Designing an antibody Fv against a YbaB/EbfC family protein

The starting design was an antibody Fv set against a YbaB/EbfC family nucleoid-associated protein from Micromonospora. Every structure and every shift in binding described here was computed from a model of the interface, and none was measured.

Target sequence: MQPQQEPFGLEAFAQQTREMQERMQHVQDRLLAAEATGTAGDGLVSITLTAGGEVRQVFVDPSLADPARLGTLEELLAEAFTRANEAMRRLTDDGIRPLMQDLAWLTDRLPG

Starting design: VH: EVQLVESGGGLVQPGGSLRLSCAASGFSISDRAMSWVRQAPGKGLEWVSVIFLDDDTEYADSVKGRFTISRHNSKNTLYLQMNSLRAEDTAVYYCARGPHILSVWGQGTTVTVSS VL: DIVMTQSPSFLSASVGDRVTITCRASQGVYNLLAWYQQKPGKAPKLLIYAASNLESGVPSRFSGSGSGTEFTLTISSLQPEDFATYYCQQANSPRSLTFGQGTKLEIK

The two are predicted to dock like this:
């Protein structure tokens, strides 16, 4: 038995911190590559966003290209955009959730 | 509640004709693109046809020239007219809502082409 | 003209297993890919659209990923009601939809 036990978990804490930094970098890399798509009207309209909120692509089916359907087009665009933002939130949350759980565990184990 | 109910299937001889119907409820068929998909016994899904909001249509090569998709908006009903039927047309025929994403499906109607 | 190839065509698994089904497109379909579940004697049911979006009412144990030419459907913990045939479907071409050949998932 060592004469004075090192603070138990100090090396584990240091290892977890390095792993957290690596996971944060991995999450950032995935988010930089990430795109999320929202659709409306069963695909009559779709909008693809990047993690930075830029619109990468908009698709509108030609059957909506009619002045009489402008109201419908506007509604489907709004719905698709809303769904694209929801998809981006889920993608971001899913990527971050395990990291936040590890951070909470790590902070609970902090020495004094 | 959104539903699609197919009817009109049956036994028909090769070269014969049959008209399938798909009654929609819970949404207006005039507001959506609608598709037909079929499944031969023991086989996978095969797209057949689509009709868009402007009544533009598309067909799989295997049925082009023989099948006609149409709809009657006031009856809220989609149709598939099938002519010059062949043994390989034997399948369960599904109607589905959507052109690109098939979000709602009927339970199917069986067409058997007996040689 | 876009051929969708699923792998495996047949899969035997136990309740609780993690299952992954792969779908490969012969050319890029961006993320315009859907997954369907079909039980014997029943109509197909939409599970996932636009590669990764879960359809309303679909259990969270289902997830999709991929883009371009390679896509996966994952069931994180298989339940008895998940034994079915699964199909991927592309909609990148406005003139035609193409389904994969199907993956039959059976109880071990």

Residues are numbered sequentially along each chain, with HC marking the heavy chain and LC the light. HC Arg32, Arg97, Ile101 and Ser103 gathered around target Asp42, which sits in a loop. CDR-H2 lay against target Leu44, Asp61, Ser63 and Arg69, while the LC reached the strand residues Thr37 and Gln57.

1. The first variant had threonine in place of LC Asn31, a CDR-L1 residue hydrogen-bonded to target Thr37. Predicted affinity was essentially unchanged. Threonine made the same bond, so either small polar side chain appeared to serve.

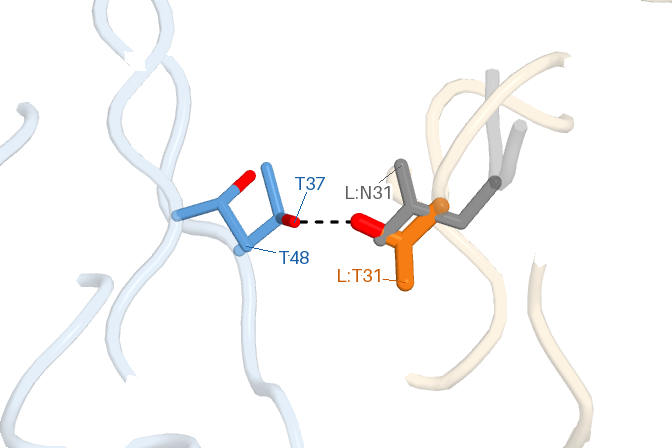
Threonine in place of LC Asn31 near target Thr37 and Thr48, with the old side chain gray, the new one orange and target residues blue. In every panel, a dashed line is a polar contact in that particular model; the text goes by what most predictions agree on, which may be fewer bonds.

2. Isoleucine in place of HC Leu53 came with phenylalanine in place of HC Ser103. The leucine, in CDR-H2, had rested against target Leu44 and Arg69, and the serine had hydrogen-bonded to target Asp42. The variant was predicted to bind far more weakly. It could not be placed reliably on the target. Phenylalanine cannot supply serine's hydrogen bond, but either change could have been responsible.

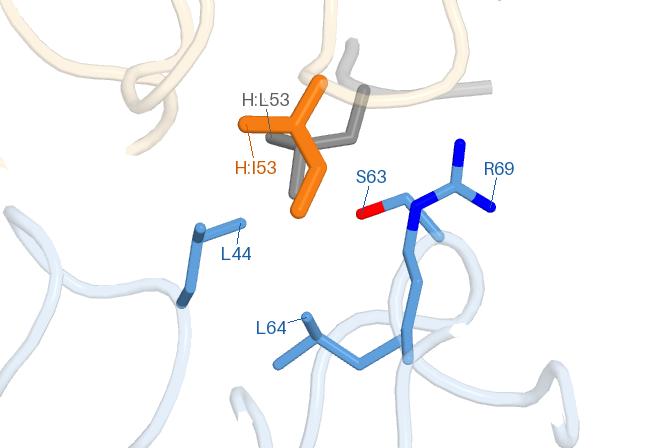
Isoleucine in place of HC Leu53, with target Leu44, Ser63 and Arg69.

3. Alanine went in place of HC Gly98, which only grazed target Asp42 from CDR-H3. The modelled interface deteriorated, and the binding geometry became uncertain. Perhaps the loop needed glycine's backbone freedom or lacked room for a methyl group.

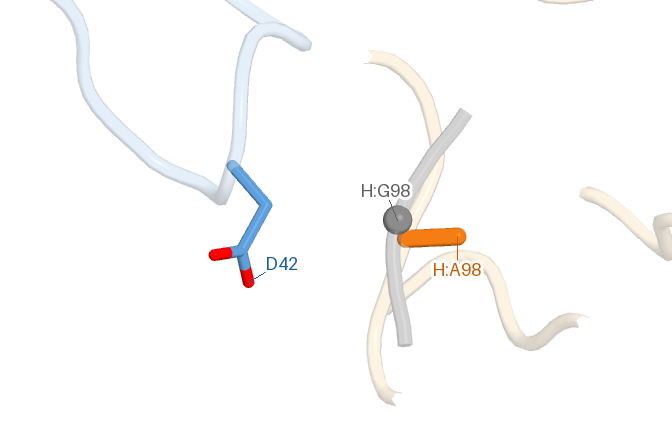
Alanine in place of HC Gly98, beside target Asp42.

4. Tryptophan was tried in place of HC Phe52, whose ring lay against target Asp61 and Ser63. This was a poorer predicted binder. No dependable arrangement emerged, so crowding by the larger ring is only a guess.

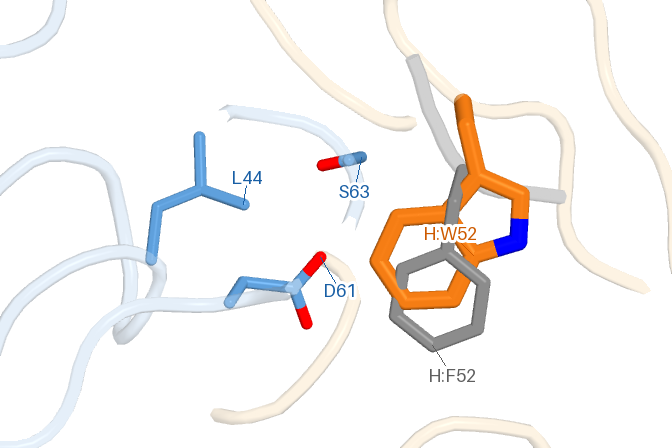
Tryptophan in place of HC Phe52, with target Leu44, Asp61 and Ser63.

5. This variant carried valine in place of HC Ile101, which touched target Thr39 and Asp42 and made a backbone-to-backbone hydrogen bond with the latter. Predicted binding hardly moved. Valine kept both interactions with Asp42 but lost Thr39, suggesting that nonpolar contact with that threonine was worth little.

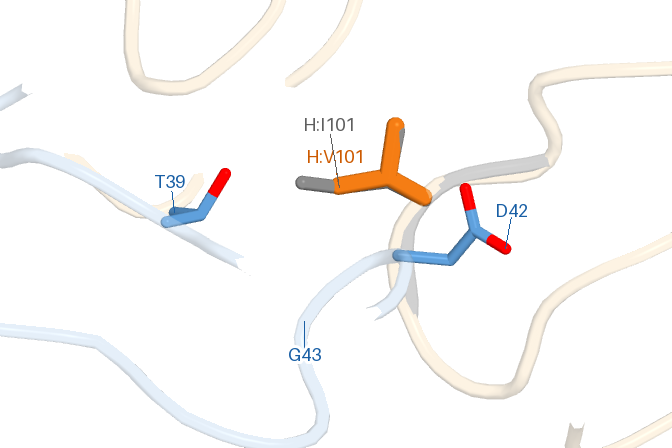
Valine in place of HC Ile101, with target Thr39, Asp42 and Gly43.

6. Glutamine was put in place of HC Leu53, the neighbor of target Leu44 and Arg69. The change was predicted to weaken binding. A backbone hydrogen bond to Arg69 survived and HC Ile101 picked up target Gly43, but the packing against Leu44 and Arg69 disappeared. A polar amide probably suited that surface less well than leucine.

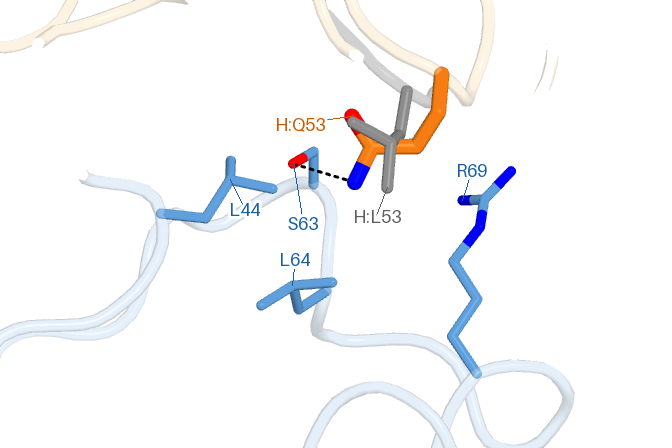
Glutamine in place of HC Leu53, with target Leu44 and Arg69.

7. Next came glutamine in place of HC Ile101, against target Thr39 and Asp42. Predicted affinity was higher, and this became the best design so far. Glutamine preserved isoleucine's contacts and added a hydrogen bond to Thr39. The likely gain was a polar partner for the threonine hydroxyl, which neither isoleucine nor valine could offer.

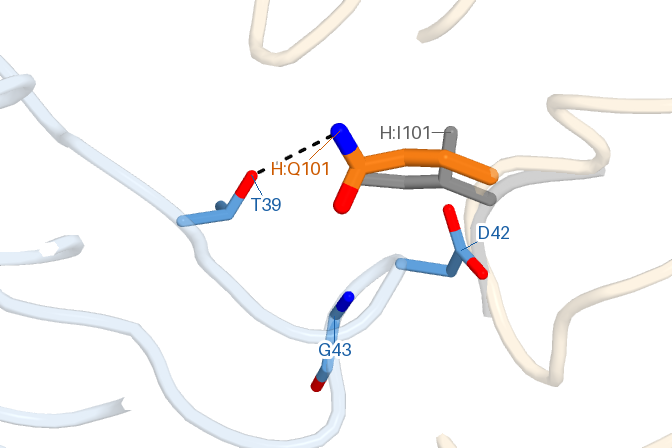
Glutamine in place of HC Ile101, with target Thr39, Asp42 and Gly43.

8. Histidine in place of HC Leu53 was paired with asparagine in place of HC Gln101, altering the contacts with target Leu44 and Arg69 and with Thr39 and Asp42, respectively. The modelled interface deteriorated sharply, leaving no trustworthy placement. Histidine is more polar than leucine and asparagine shorter than glutamine; either might have mattered.

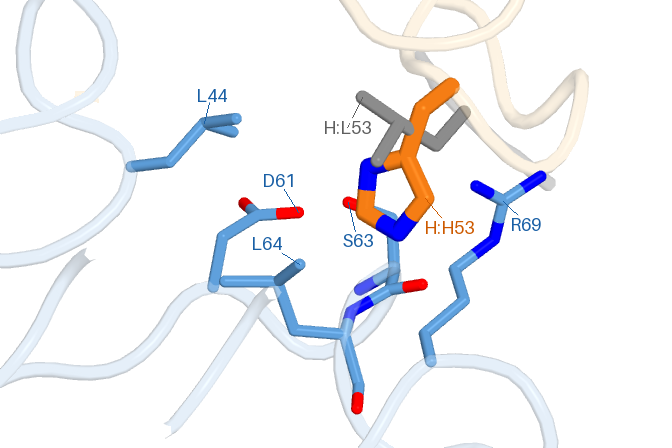
Histidine in place of HC Leu53 near target Leu44 and Arg69, with the variant laid onto the earlier design's pose.

9. Tyrosine in place of HC Gly98, at the edge of target Asp42, accompanied arginine in place of HC Gln101, the partner of target Thr39. Predicted affinity was much lower. The model found no convincing way to seat the antibody. Since even alanine had been unfavorable at HC 98, tyrosine was a plausible cause, though arginine may have contributed.

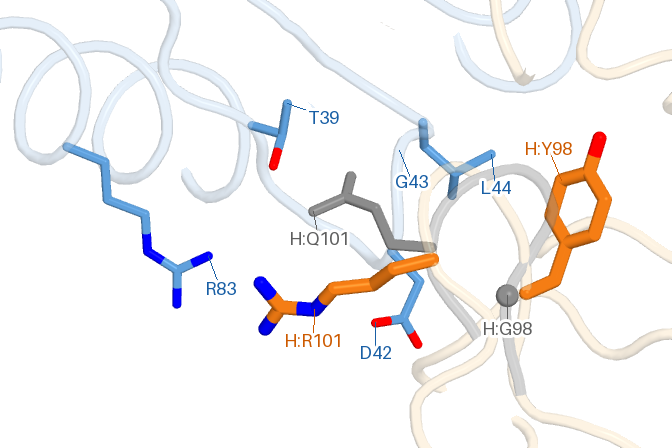
Tyrosine in place of HC Gly98 and arginine in place of HC Gln101, with target Thr39, Asp42 and Leu44.

10. Serine in place of HC Glu58, in CDR-H2, was combined with phenylalanine in place of LC Leu32, in CDR-L1. Neither original residue had touched the target consistently. The variant was predicted to bind more tightly, and both changes were carried forward. Serine stayed clear of the target, while phenylalanine met target Phe59. Aromatic packing is an attractive explanation, but removing a negative charge near an acidic site could also have helped.

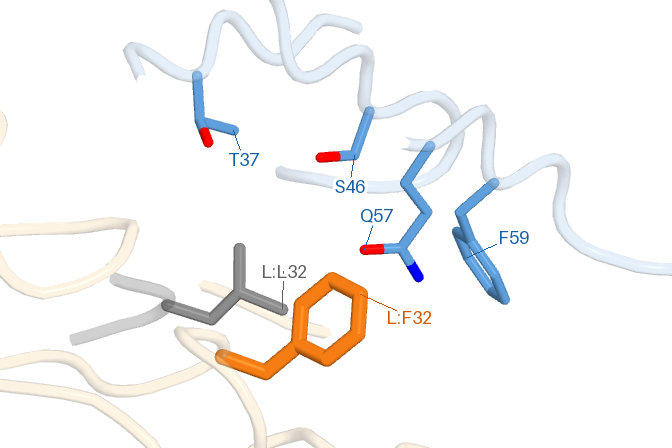
Phenylalanine in place of LC Leu32, with target Gln57 and Phe59.

11. This variant had serine in place of HC Asp54, which leaned on target Ser63, and leucine in place of HC Gln101, which bonded to target Thr39. It was a far poorer predicted binder. Serine merely brushed target Ser63 and Arg69, and leucine held Asp42 without bonding to Thr39. HC Leu53 also left target Leu44, although HC His100 gained a hydrogen bond to target Asp61. The losses probably added up.

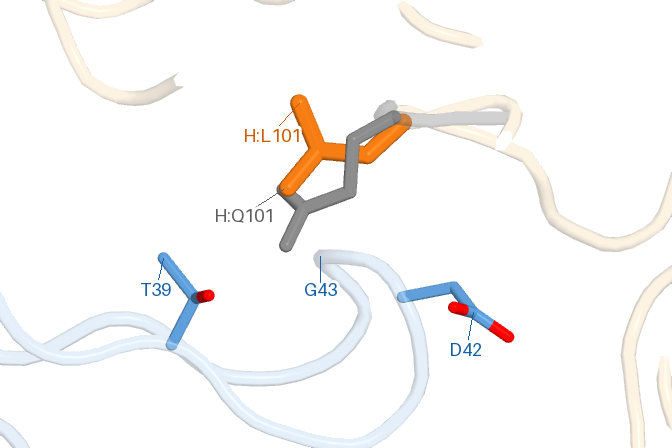
Leucine in place of HC Gln101, with target Thr39, Asp42 and Gly43.

12. Tyrosine went in place of HC His100, which contacted target Gly43 and Phe59 and hydrogen-bonded to the backbone of Asp42 and Gly43. Predicted affinity stayed level, and the change was set aside. Tyrosine reached target Leu44 and bonded to Asp61, but gave up the Gly43 bond. At Asp42, HC Arg97 gained packing and HC Pro99 lost it. The gains and losses apparently cancelled.

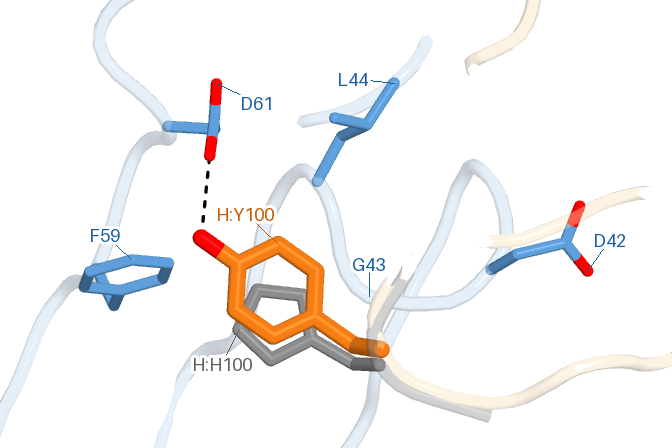
Tyrosine in place of HC His100, with target Gly43, Leu44, Phe59 and Asp61.

13. Arginine in place of HC Pro99 came with alanine in place of LC Tyr49. The proline had lain against target Asp42 and Leu44, and the framework tyrosine against target Thr39. The pair was predicted to weaken binding greatly, and the complex was left ill defined. Losing proline's rigidity or tyrosine's broad ring could each explain this.

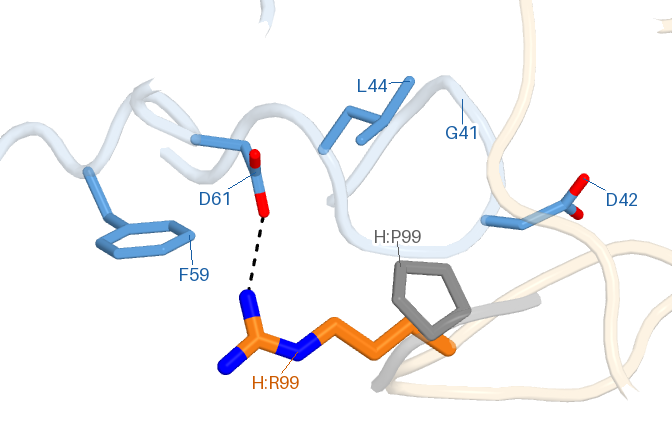
Arginine in place of HC Pro99, with target Asp42 and Leu44.

14. Glutamate in place of HC Asp54, beside target Ser63, was joined by leucine in place of LC Asn31, the partner of target Thr37. Predicted affinity was lower. Glutamate formed a salt bridge with target Arg69 but also approached the like charge of Asp66. Leucine touched target Gln57 and lost the Thr37 bond. Repulsion, the missing bond or both may have outweighed the new bridge.

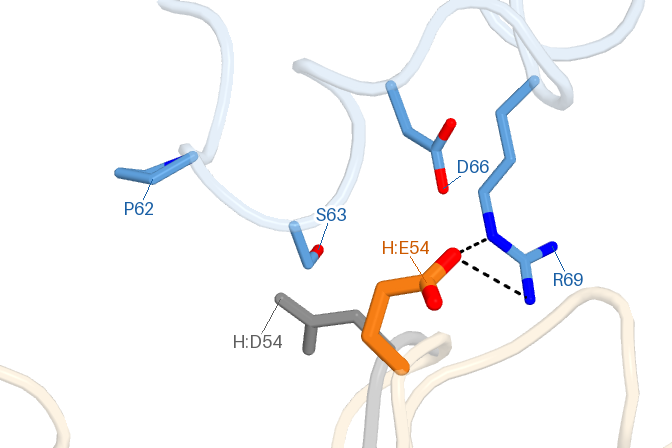
Glutamate in place of HC Asp54, with target Ser63, Asp66 and Arg69.

15. Tyrosine in place of HC His100, by target Gly43 and Phe59, was tested with tyrosine in place of LC Pro94, a CDR-L3 residue just within reach of target Asp61. The modelled interface scarcely changed in quality. HC Tyr100 again bonded to Asp61, while LC Tyr94 only skimmed target Pro62 and seemed to add little. HC Gln101 gained packing against target Thr39, but HC Leu53 lost Leu44.

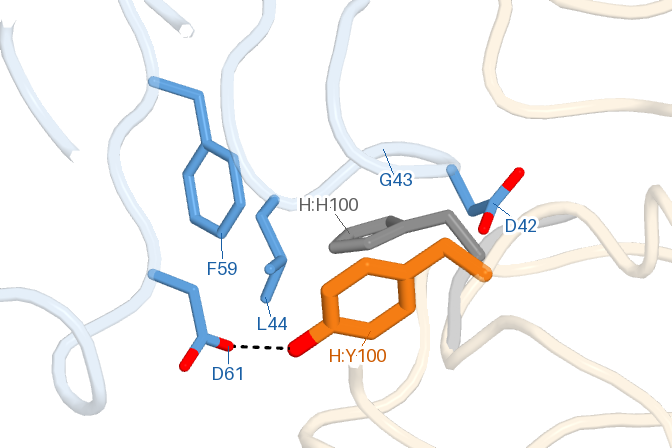
Tyrosine in place of HC His100, with target Gly43, Phe59 and Asp61.

16. Leucine was put in place of LC Arg95, which formed a salt bridge from CDR-L3 to target Asp61. The variant was predicted to bind much more weakly. Leucine made no lasting contact, and HC Phe52 lost touch with target Leu44. As this was the only change, it suggested that the charge pair was an important anchor.

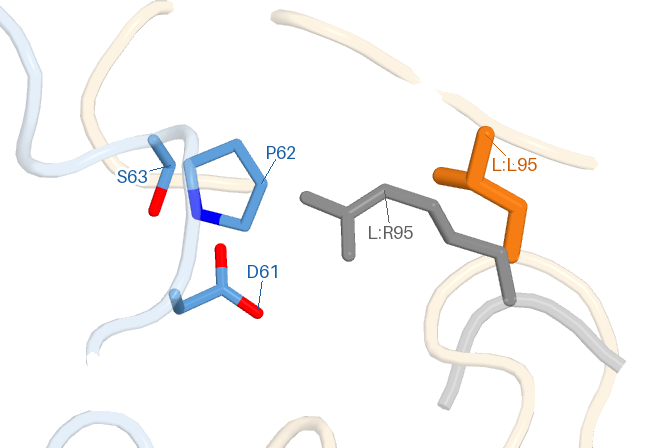
Leucine in place of LC Arg95, with target Asp61, Pro62 and Ser63.

17. Tyrosine in place of HC His100, again by target Gly43 and Phe59, was combined with proline in place of LC Ser93, which had no regular target contact. The modelled interface improved, and both changes were kept. Tyrosine lay against target Gly43, Leu44, Phe59 and Asp61 and hydrogen-bonded to the last, while HC Gln101 gained a bond to the Gly43 backbone. Tyrosine alone had been neutral, so proline appeared to matter, by itself or in combination. It stayed off the target, and the contacts do not explain its role; it may have stiffened CDR-L3.

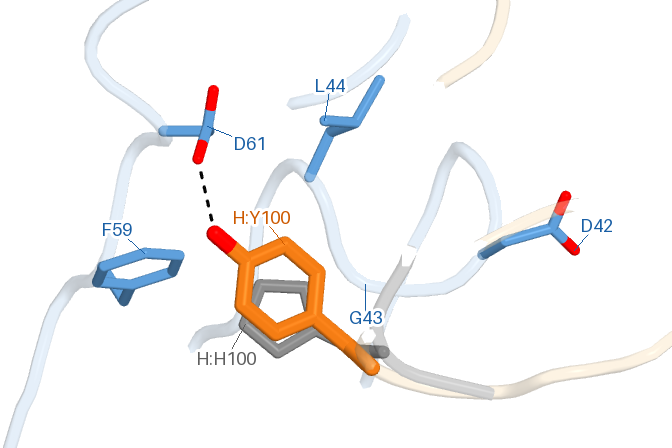
Tyrosine in place of HC His100, with target Asp42, Gly43, Leu44, Phe59 and Asp61.

Variant 17 was the best design overall, a far better predicted binder than the start, with a confidently modelled interface. Its changed positions were HC Ser58, Tyr100 and Gln101, and LC Phe32 and Pro93.

Final design: VH: EVQLVESGGGLVQPGGSLRLSCAASGFSISDRAMSWVRQAPGKGLEWVSVIFLDDDTSYADSVKGRFTISRHNSKNTLYLQMNSLRAEDTAVYYCARGPYQLSVWGQGTTVTVSS VL: DIVMTQSPSFLSASVGDRVTITCRASQGVYNFLAWYQQKPGKAPKLLIYAASNLESGVPSRFSGSGSGTEFTLTISSLQPEDFATYYCQQANPPRSLTFGQGTKLEIK

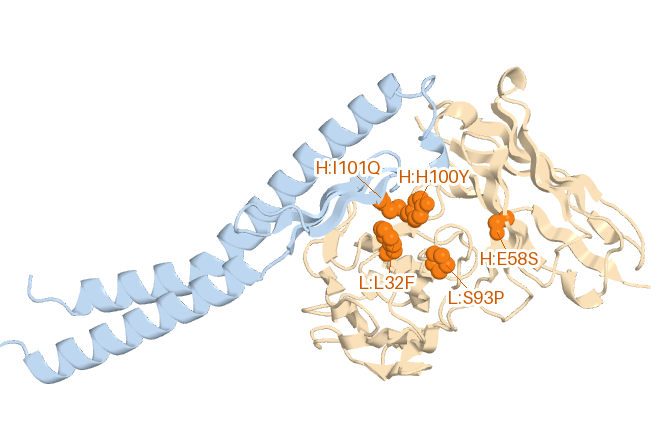
The whole final complex, with the target pale blue, the binder pale orange and side chains that differ from the start as orange spheres.

Against this target, the predictions favored matching its acidic residues with positive charge: LC Arg95 at target Asp61, and HC Arg32 and Arg97, never varied, at target Asp42 alongside HC Ser103. They favored glutamine at HC 101 to hydrogen-bond with target Thr39, and were content with asparagine or threonine at LC 31 for target Thr37. Around target Leu44 and Phe59, the preferred design used HC Phe52, Leu53 and Tyr100 with LC Phe32, although the last two entered only with partners that made no steady contact, LC Pro93 and HC Ser58.

The predictions argued against replacing HC Gly98, enlarging HC Phe52, making HC Leu53 polar or removing the charge of LC Arg95. More tentatively, since these changes came in pairs, they favored keeping HC Asp54, HC Pro99 and LC Tyr49, and keeping acidic side chains away from target Asp66.